The binder, a nanobody, covered a mostly helical surface on an HTH araC/xylS-type domain-containing protein from Paenibacillus. The helices offered a hydrophobic patch of valine, methionine and leucine, along with a tyrosine and several polar side chains, and an adjoining loop added an arginine and an asparagine.

Target sequence: MREIQSKYGLQDLICWMDVIIQKWMEQTRKEMGEKKSNKLVEQVKHYVEMNYAEEISFEAIAKGLFVHPKYLSQLFKRVTGENFVSYVNGYRIQRAMELLQSGHYMVYEVSEMTGFRNATYFSQVFKMLTGKSPSEVG

Starting nanobody: QVQLQESGGGLVQAGGSLRLSCAASGSISDSDALGWYRQAPGKQREFVAISYMSITKYAGSVKGRFTISRDNAKNTVYLQMNSLEPEDTAVYYCNVATPEGSYWGQGTQVTVSA

Here is the predicted structure of the unmutated complex.
Amino acid sequence: MREIQSKYGLQDLICWMDVIIQKWMEQTRKEMGEKKSNKLVEQVKHYVEMNYAEEISFEAIAKGLFVHPKYLSQLFKRVTGENFVSYVNGYRIQRAMELLQSGHYMVYEVSEMTGFRNATYFSQVFKMLTGKSPSEVG
Amino acid sequence: QVQLQESGGGLVQAGGSLRLSCAASGSISDSDALGWYRQAPGKQREFVAISYMSITKYAGSVKGRFTISRDNAKNTVYLQMNSLEPEDTAVYYCNVATPEGSYWGQGTQVTVSA
Repeated sequence: MREIQSKYGLQDLICWMDVIIQKWMEQTRKEMGEKKSNKLVEQVKHYVEMNYAEEISFEAIAKGLFVHPKYLSQLFKRVTGENFVSYVNGYRIQRAMELLQSGHYMVYEVSEMTGFRNATYFSQVFKMLTGKSPSEVG
Repeated sequence: QVQLQESGGGLVQAGGSLRLSCAASGSISDSDALGWYRQAPGKQREFVAISYMSITKYAGSVKGRFTISRDNAKNTVYLQMNSLEPEDTAVYYCNVATPEGSYWGQGTQVTVSA
């Protein structure tokens, strides 16, 4: 009786250890995936910070990171809460506000300096994001 | 090049409602700034409503009565106008601004009778 329960006790311990090891491996895999995902998003943000005044190709960024553009787009939205175009426009408008507040530049100059190719689009996006037209600020 | 066509204008009694539609000939996206403007006789064109991404803004005179919306799958912008007043009488224009250019419709007449 005791030997039979000892065998079942040993088998239960082996099964319990397998469950714990599998849970540990699953948790470790999840944590590594989250760190990689956050790193990719931070690399995209950094690229925008360094290149916002130029034309930005999301496809080229994804190629440089060795990921599919669709995957990177979905990941960026999931981590940041906004799509890439919204992030870029938000960053550009923040820079535009600073340049306009400096008093050194005309509205059309700030539009070009911040990477907008269409001044009407710039003005409308600026008003949407700041509540004021560019001319009201500069 | 985007071509825009407004519809849904007409004559309505004060307190009534109208829904304007603006069909775009090309694709519209959340990054496009979509707007409604109006021009009363003898006055300058004035801002009514704008939509950009998930953000909407309204002129103070229409806030709470008008609602801008969009259906990107149908390439269409809407303006729901409720509690209409004679002062809302104007030609209403649809505007789409993209990174490439800004485009206007031909306008639709809205007339609100007392």

All structures and binding outcomes here came from computation, none from experiment. Numbering runs sequentially along each chain, without an antibody scheme. Each trial made one change to the incumbent, the best design up to that point.

## Trial 1: A97G

A97G removed the methyl group of a CDR3 alanine that rested against the target's Y121. The change was predicted to be tolerated, with no gain, and was not kept. The variant could not be placed reliably on the target, so contacts could not explain the result.

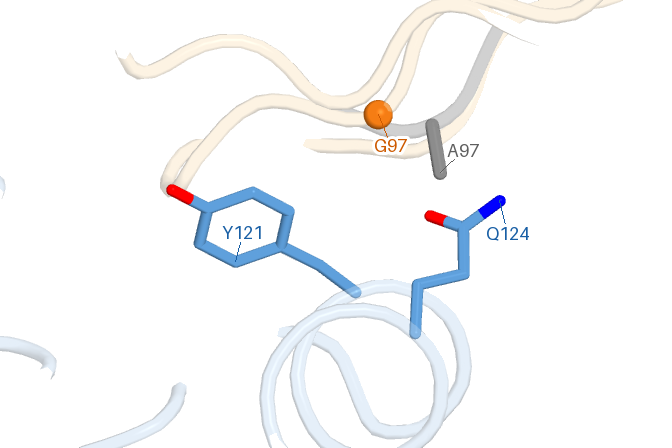
A97G beside target Y121 and Q124, with the old side chain in gray, the new in orange and target residues in blue. Throughout, dashed lines are the polar contacts of just the one model drawn; only those that persist from model to model count as bonds in the text.

## Trial 2: I50F

I50F put an aromatic ring in CDR2, where isoleucine had touched the target's Q124 and M128. The variant underperformed the incumbent in silico and was dropped. No dependable binding geometry emerged, but the ring may have been too bulky to fit against this helix.

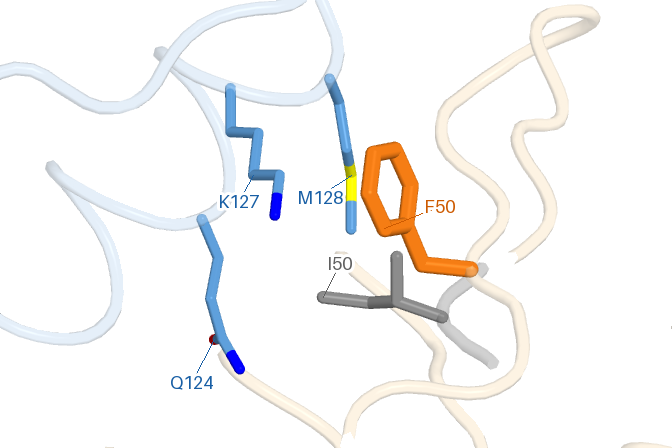
I50F with target Q124, K127 and M128.

## Trial 3: S51I

S51I replaced a CDR2 serine that only grazed the target's M128. It was predicted to be neutral, and serine stayed. The isoleucine made no consistent contact with the target, so its extra hydrophobic surface probably went unused.

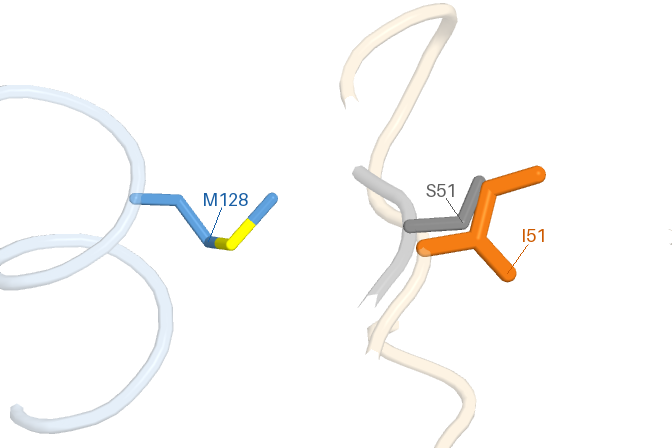
S51I near target M128.

## Trial 4: K57I

In CDR2, K57 lay against the target's M128, and K57I exchanged it for a shorter, branched, uncharged residue. This was predicted to be damaging, and the incumbent stood. The variant's placement was uncertain. Isoleucine, which branches next to the backbone, may have lacked the reach and flexibility of lysine.

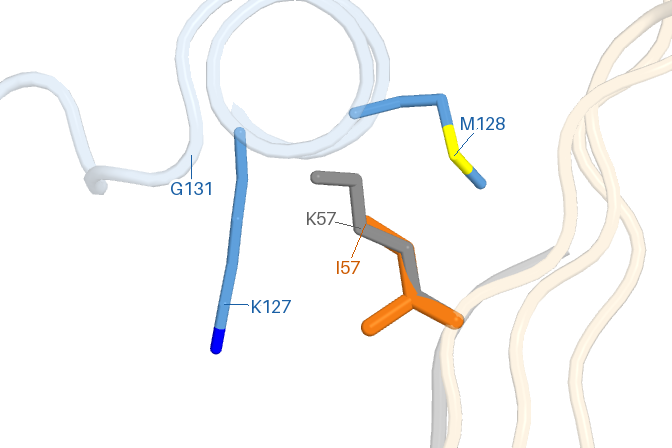
K57I with target K127, M128 and G131.

## Trial 5: Y52S

Y52S cut back a CDR2 tyrosine that hydrogen-bonded to the target's N89 and nestled against its V125, M128 and L129. The variant underperformed in silico and was set aside. It gave no trustworthy model of the complex, though serine was presumably too small to cover the hydrophobic patch or reach N89.

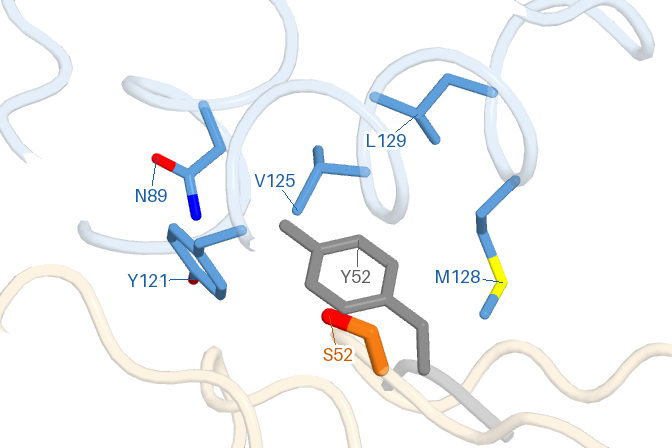
Y52S among target N89, Y121, V125, M128 and L129.

## Trial 6: K57M

K57M replaced the lysine beside the target's M128 with methionine. The change was predicted to be advantageous, and the variant became the incumbent. M57 kept the M128 contact and also met the target's K127. Since isoleucine had fared poorly here, removing the charge was not enough by itself. A long, unbranched, nonpolar chain probably lay more comfortably along these two target side chains.

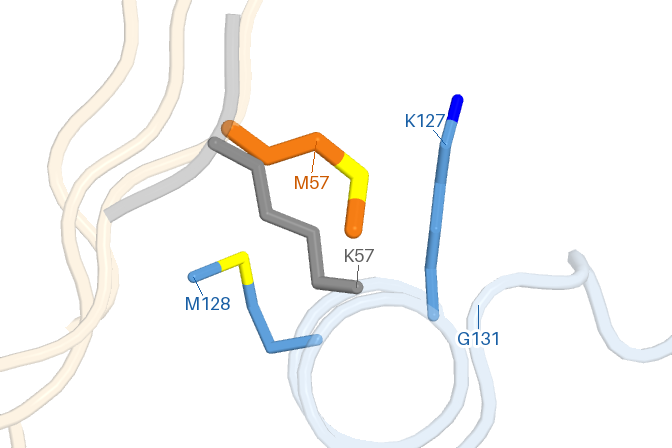
K57M with target K127, M128 and G131.

## Trial 7: A33R

A33R introduced a long, positively charged side chain in CDR1, where alanine had sat against the target's Q124. It was predicted to be severely damaging and was discarded. No convincing bound arrangement was found. Arginine likely had too little room near Q124, which also hydrogen-bonded to the binder's Y37 and N95.

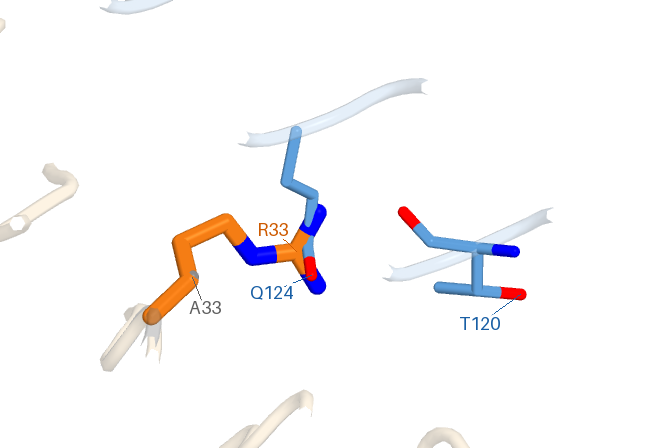
A33R laid onto the earlier design's pose, with target T120 and Q124.

## Trial 8: G101T

G101T added a side chain to a CDR3 glycine that just brushed the target's N118. The variant outperformed the incumbent in silico and replaced it, with K57M still in place. T101 formed a backbone hydrogen bond with N118, as did the binder's T98, while P99 bonded to N118 backbone to backbone. Framework residue F47 also gained contact with the target's K127. Threonine may have restrained the flexible CDR3 in a shape that matched the target's loop.

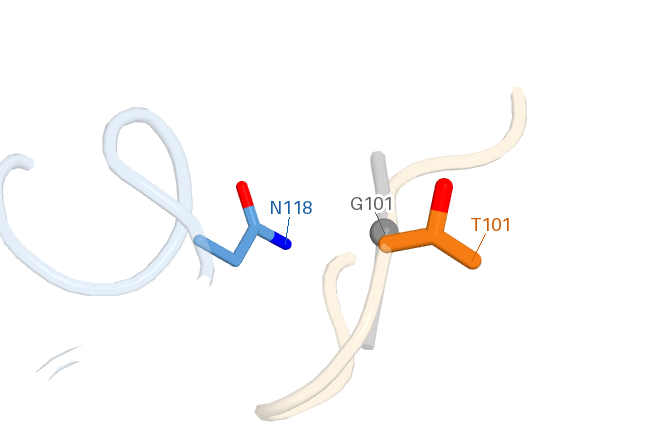
G101T beside target N118.

## Trial 9: S102D

S102D placed a negative charge on a CDR3 position whose serine hydrogen-bonded to the target's N118 and touched its T120. The variant underperformed by a wide margin in silico, so serine remained. D102 still touched T120 but now hydrogen-bonded to it instead of N118. Losing the N118 bond and partly burying a carboxylate could both have contributed.

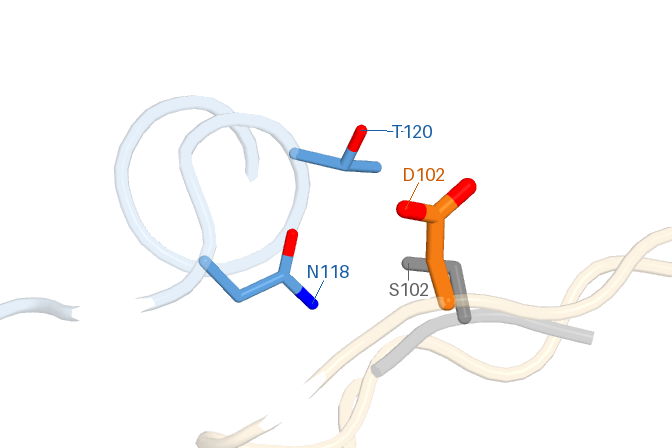
S102D with target N118 and T120.

## Trial 10: Y52F

Y52F removed only the hydroxyl from the tyrosine that bonded to the target's N89 and covered its V125, M128 and L129. The change was predicted to be highly damaging and was rejected. The variant had no reliable position on the target. Because phenylalanine retained the ring, the result suggested that the hydroxyl mattered, probably through its bond to N89.

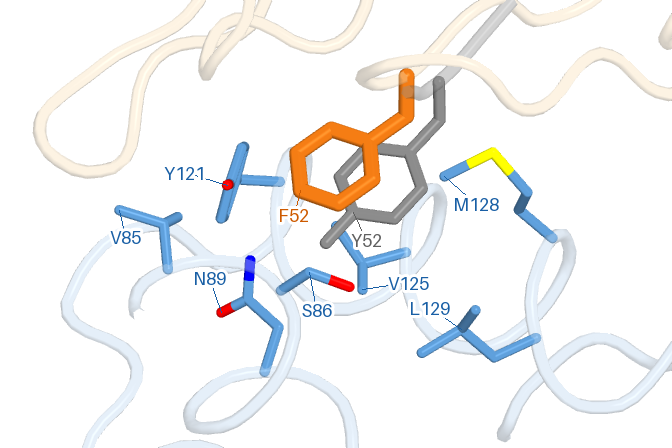
Y52F amid target residues including N89, V125, M128 and L129.

## Trial 11: I50T

I50T put a smaller, polar residue in place of the isoleucine, which in this incumbent leaned on the target's M128. The variant underperformed badly in silico and went no further. T50 still touched M128, but the binder's S102 lost its hydrogen bond to the target's N118. Threonine was probably a poorer partner for the nonpolar methionine. Taken with I50F, this pointed to a need for a medium-sized hydrophobic side chain.

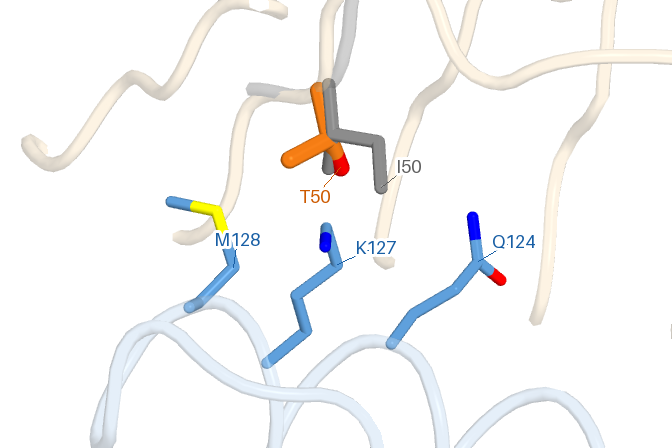
I50T with target Q124, K127 and M128.

## Trial 12: A33V

A33V added two methyl groups to the alanine next to the target's Q124. It was predicted to be advantageous and joined K57M and G101T in the new incumbent. V33 touched the target's Y121 as well as Q124, although the binder's F47 lost contact with the target's K127. Valine appeared to fill a small space that alanine left open and arginine would have overfilled.

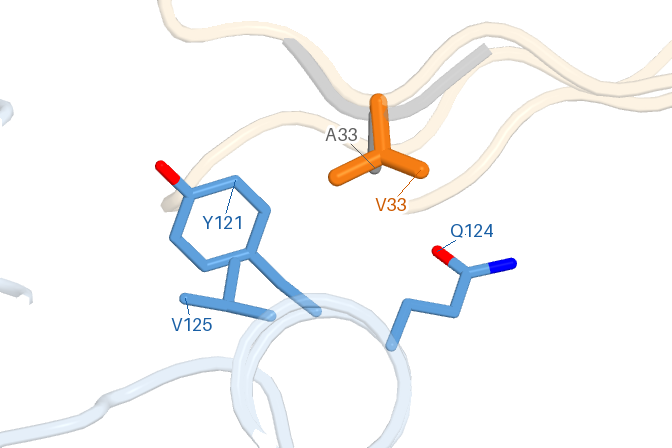
A33V with target Y121, Q124 and V125.

## Trial 13: Y52S

Y52S was tried again in the updated incumbent, where the tyrosine still engaged the target's N89, V125, M128 and L129. It was predicted to be strongly damaging, and tyrosine was retained. S52 held on to M128 alone, which the binder's V33 now also touched. That added contact apparently could not make up for the missing ring and hydrogen bond.

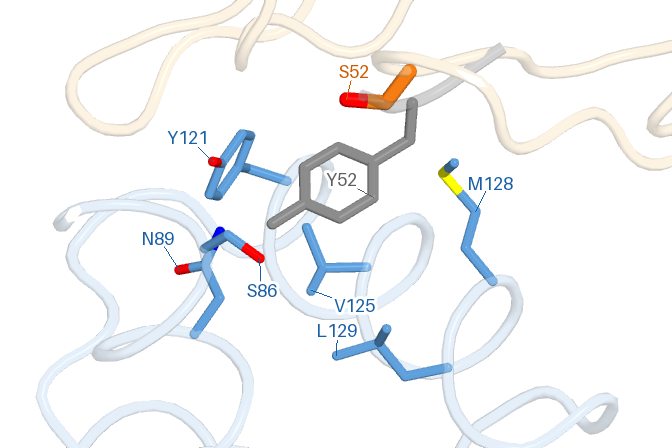
Y52S with target S86, N89, Y121, V125, M128 and L129.

## Trial 14: S31A

S31A took the hydroxyl off a CDR1 serine that contacted the target's V85 and made a backbone hydrogen bond to its Y121. The change was predicted to be tolerated without improving on the incumbent, which stayed. A31 preserved both interactions, suggesting that neither needed the hydroxyl.

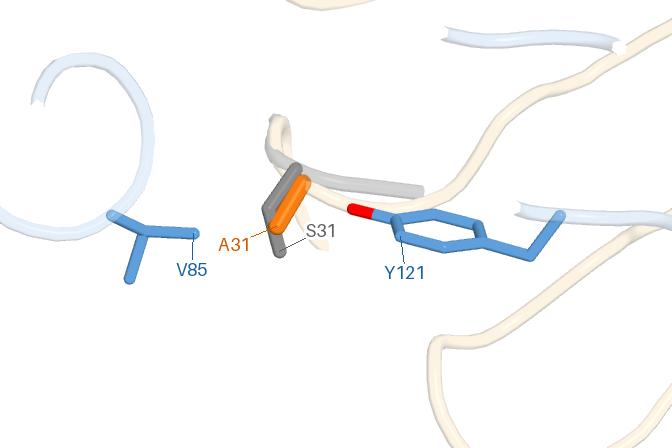
S31A beside target V85 and Y121.

## Trial 15: T98N

T98N substituted asparagine for a CDR3 threonine that shared a backbone hydrogen bond with the target's N118. The variant underperformed in silico and was not adopted. N98 kept that bond, but the one from the binder's S102 to N118 disappeared. Threonine's branched side chain may have helped hold the loop in shape.

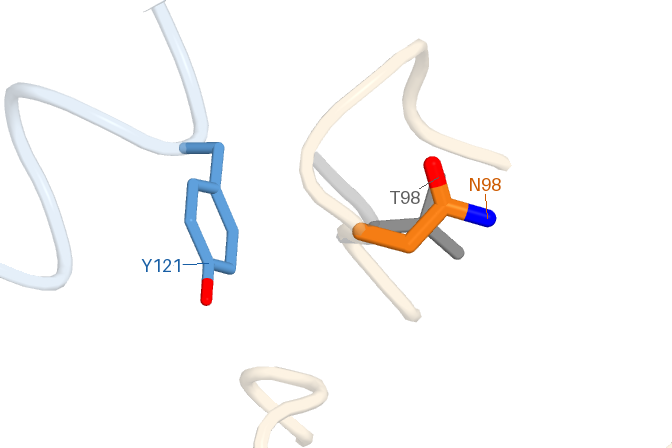
T98N near target Y121.

## The final design

The best design was the incumbent from trial 12, carrying A33V, K57M and G101T. It far outperformed the starting nanobody in silico, and its interface was predicted with moderate confidence.

Final sequence: QVQLQESGGGLVQAGGSLRLSCAASGSISDSDVLGWYRQAPGKQREFVAISYMSITMYAGSVKGRFTISRDNAKNTVYLQMNSLEPEDTAVYYCNVATPETSYWGQGTQVTVSA

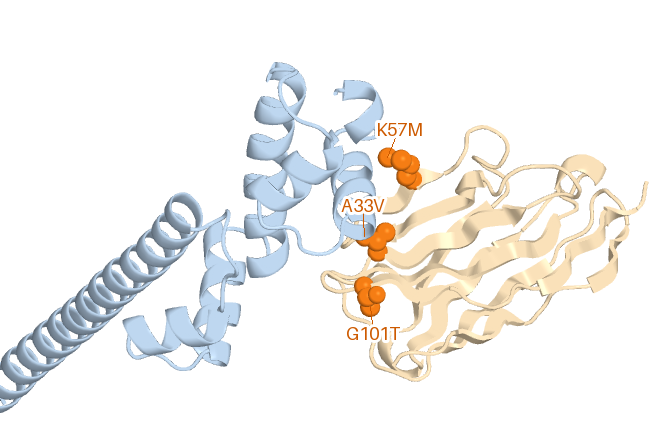
The whole final complex, with the target in pale blue, the binder in pale orange and the side chains changed by A33V, K57M and G101T as orange spheres.

## What the predictions favored

On the target's hydrophobic patch, the predictions favored tyrosine at binder position 52, with its ring against V125, M128 and L129 and its hydroxyl bonded to N89. Around the target's M128, they preferred a medium-sized aliphatic residue at binder position 50 (isoleucine) and a long, unbranched, nonpolar one at 57 (methionine). A compact valine at 33 suited the target's Y121 and Q124.

At the target's loop, they favored a CDR3 with T98, T101 and S102, all hydrogen-bonded to the target's N118, the threonines through backbone bonds. The modelled interface also included the binder's Y37 and N95 bonding to Q124, its E100 forming a salt bridge with R117, and its M53 and I55 lying against the helices, though none of these was varied.

Binder positions 31, 51 and 97 each accepted the one change tried, without benefit. The predictions argued against losing either the ring or the hydroxyl at 52, and against phenylalanine or threonine at 50, isoleucine at 57, arginine at 33, asparagine at 98 and aspartate at 102.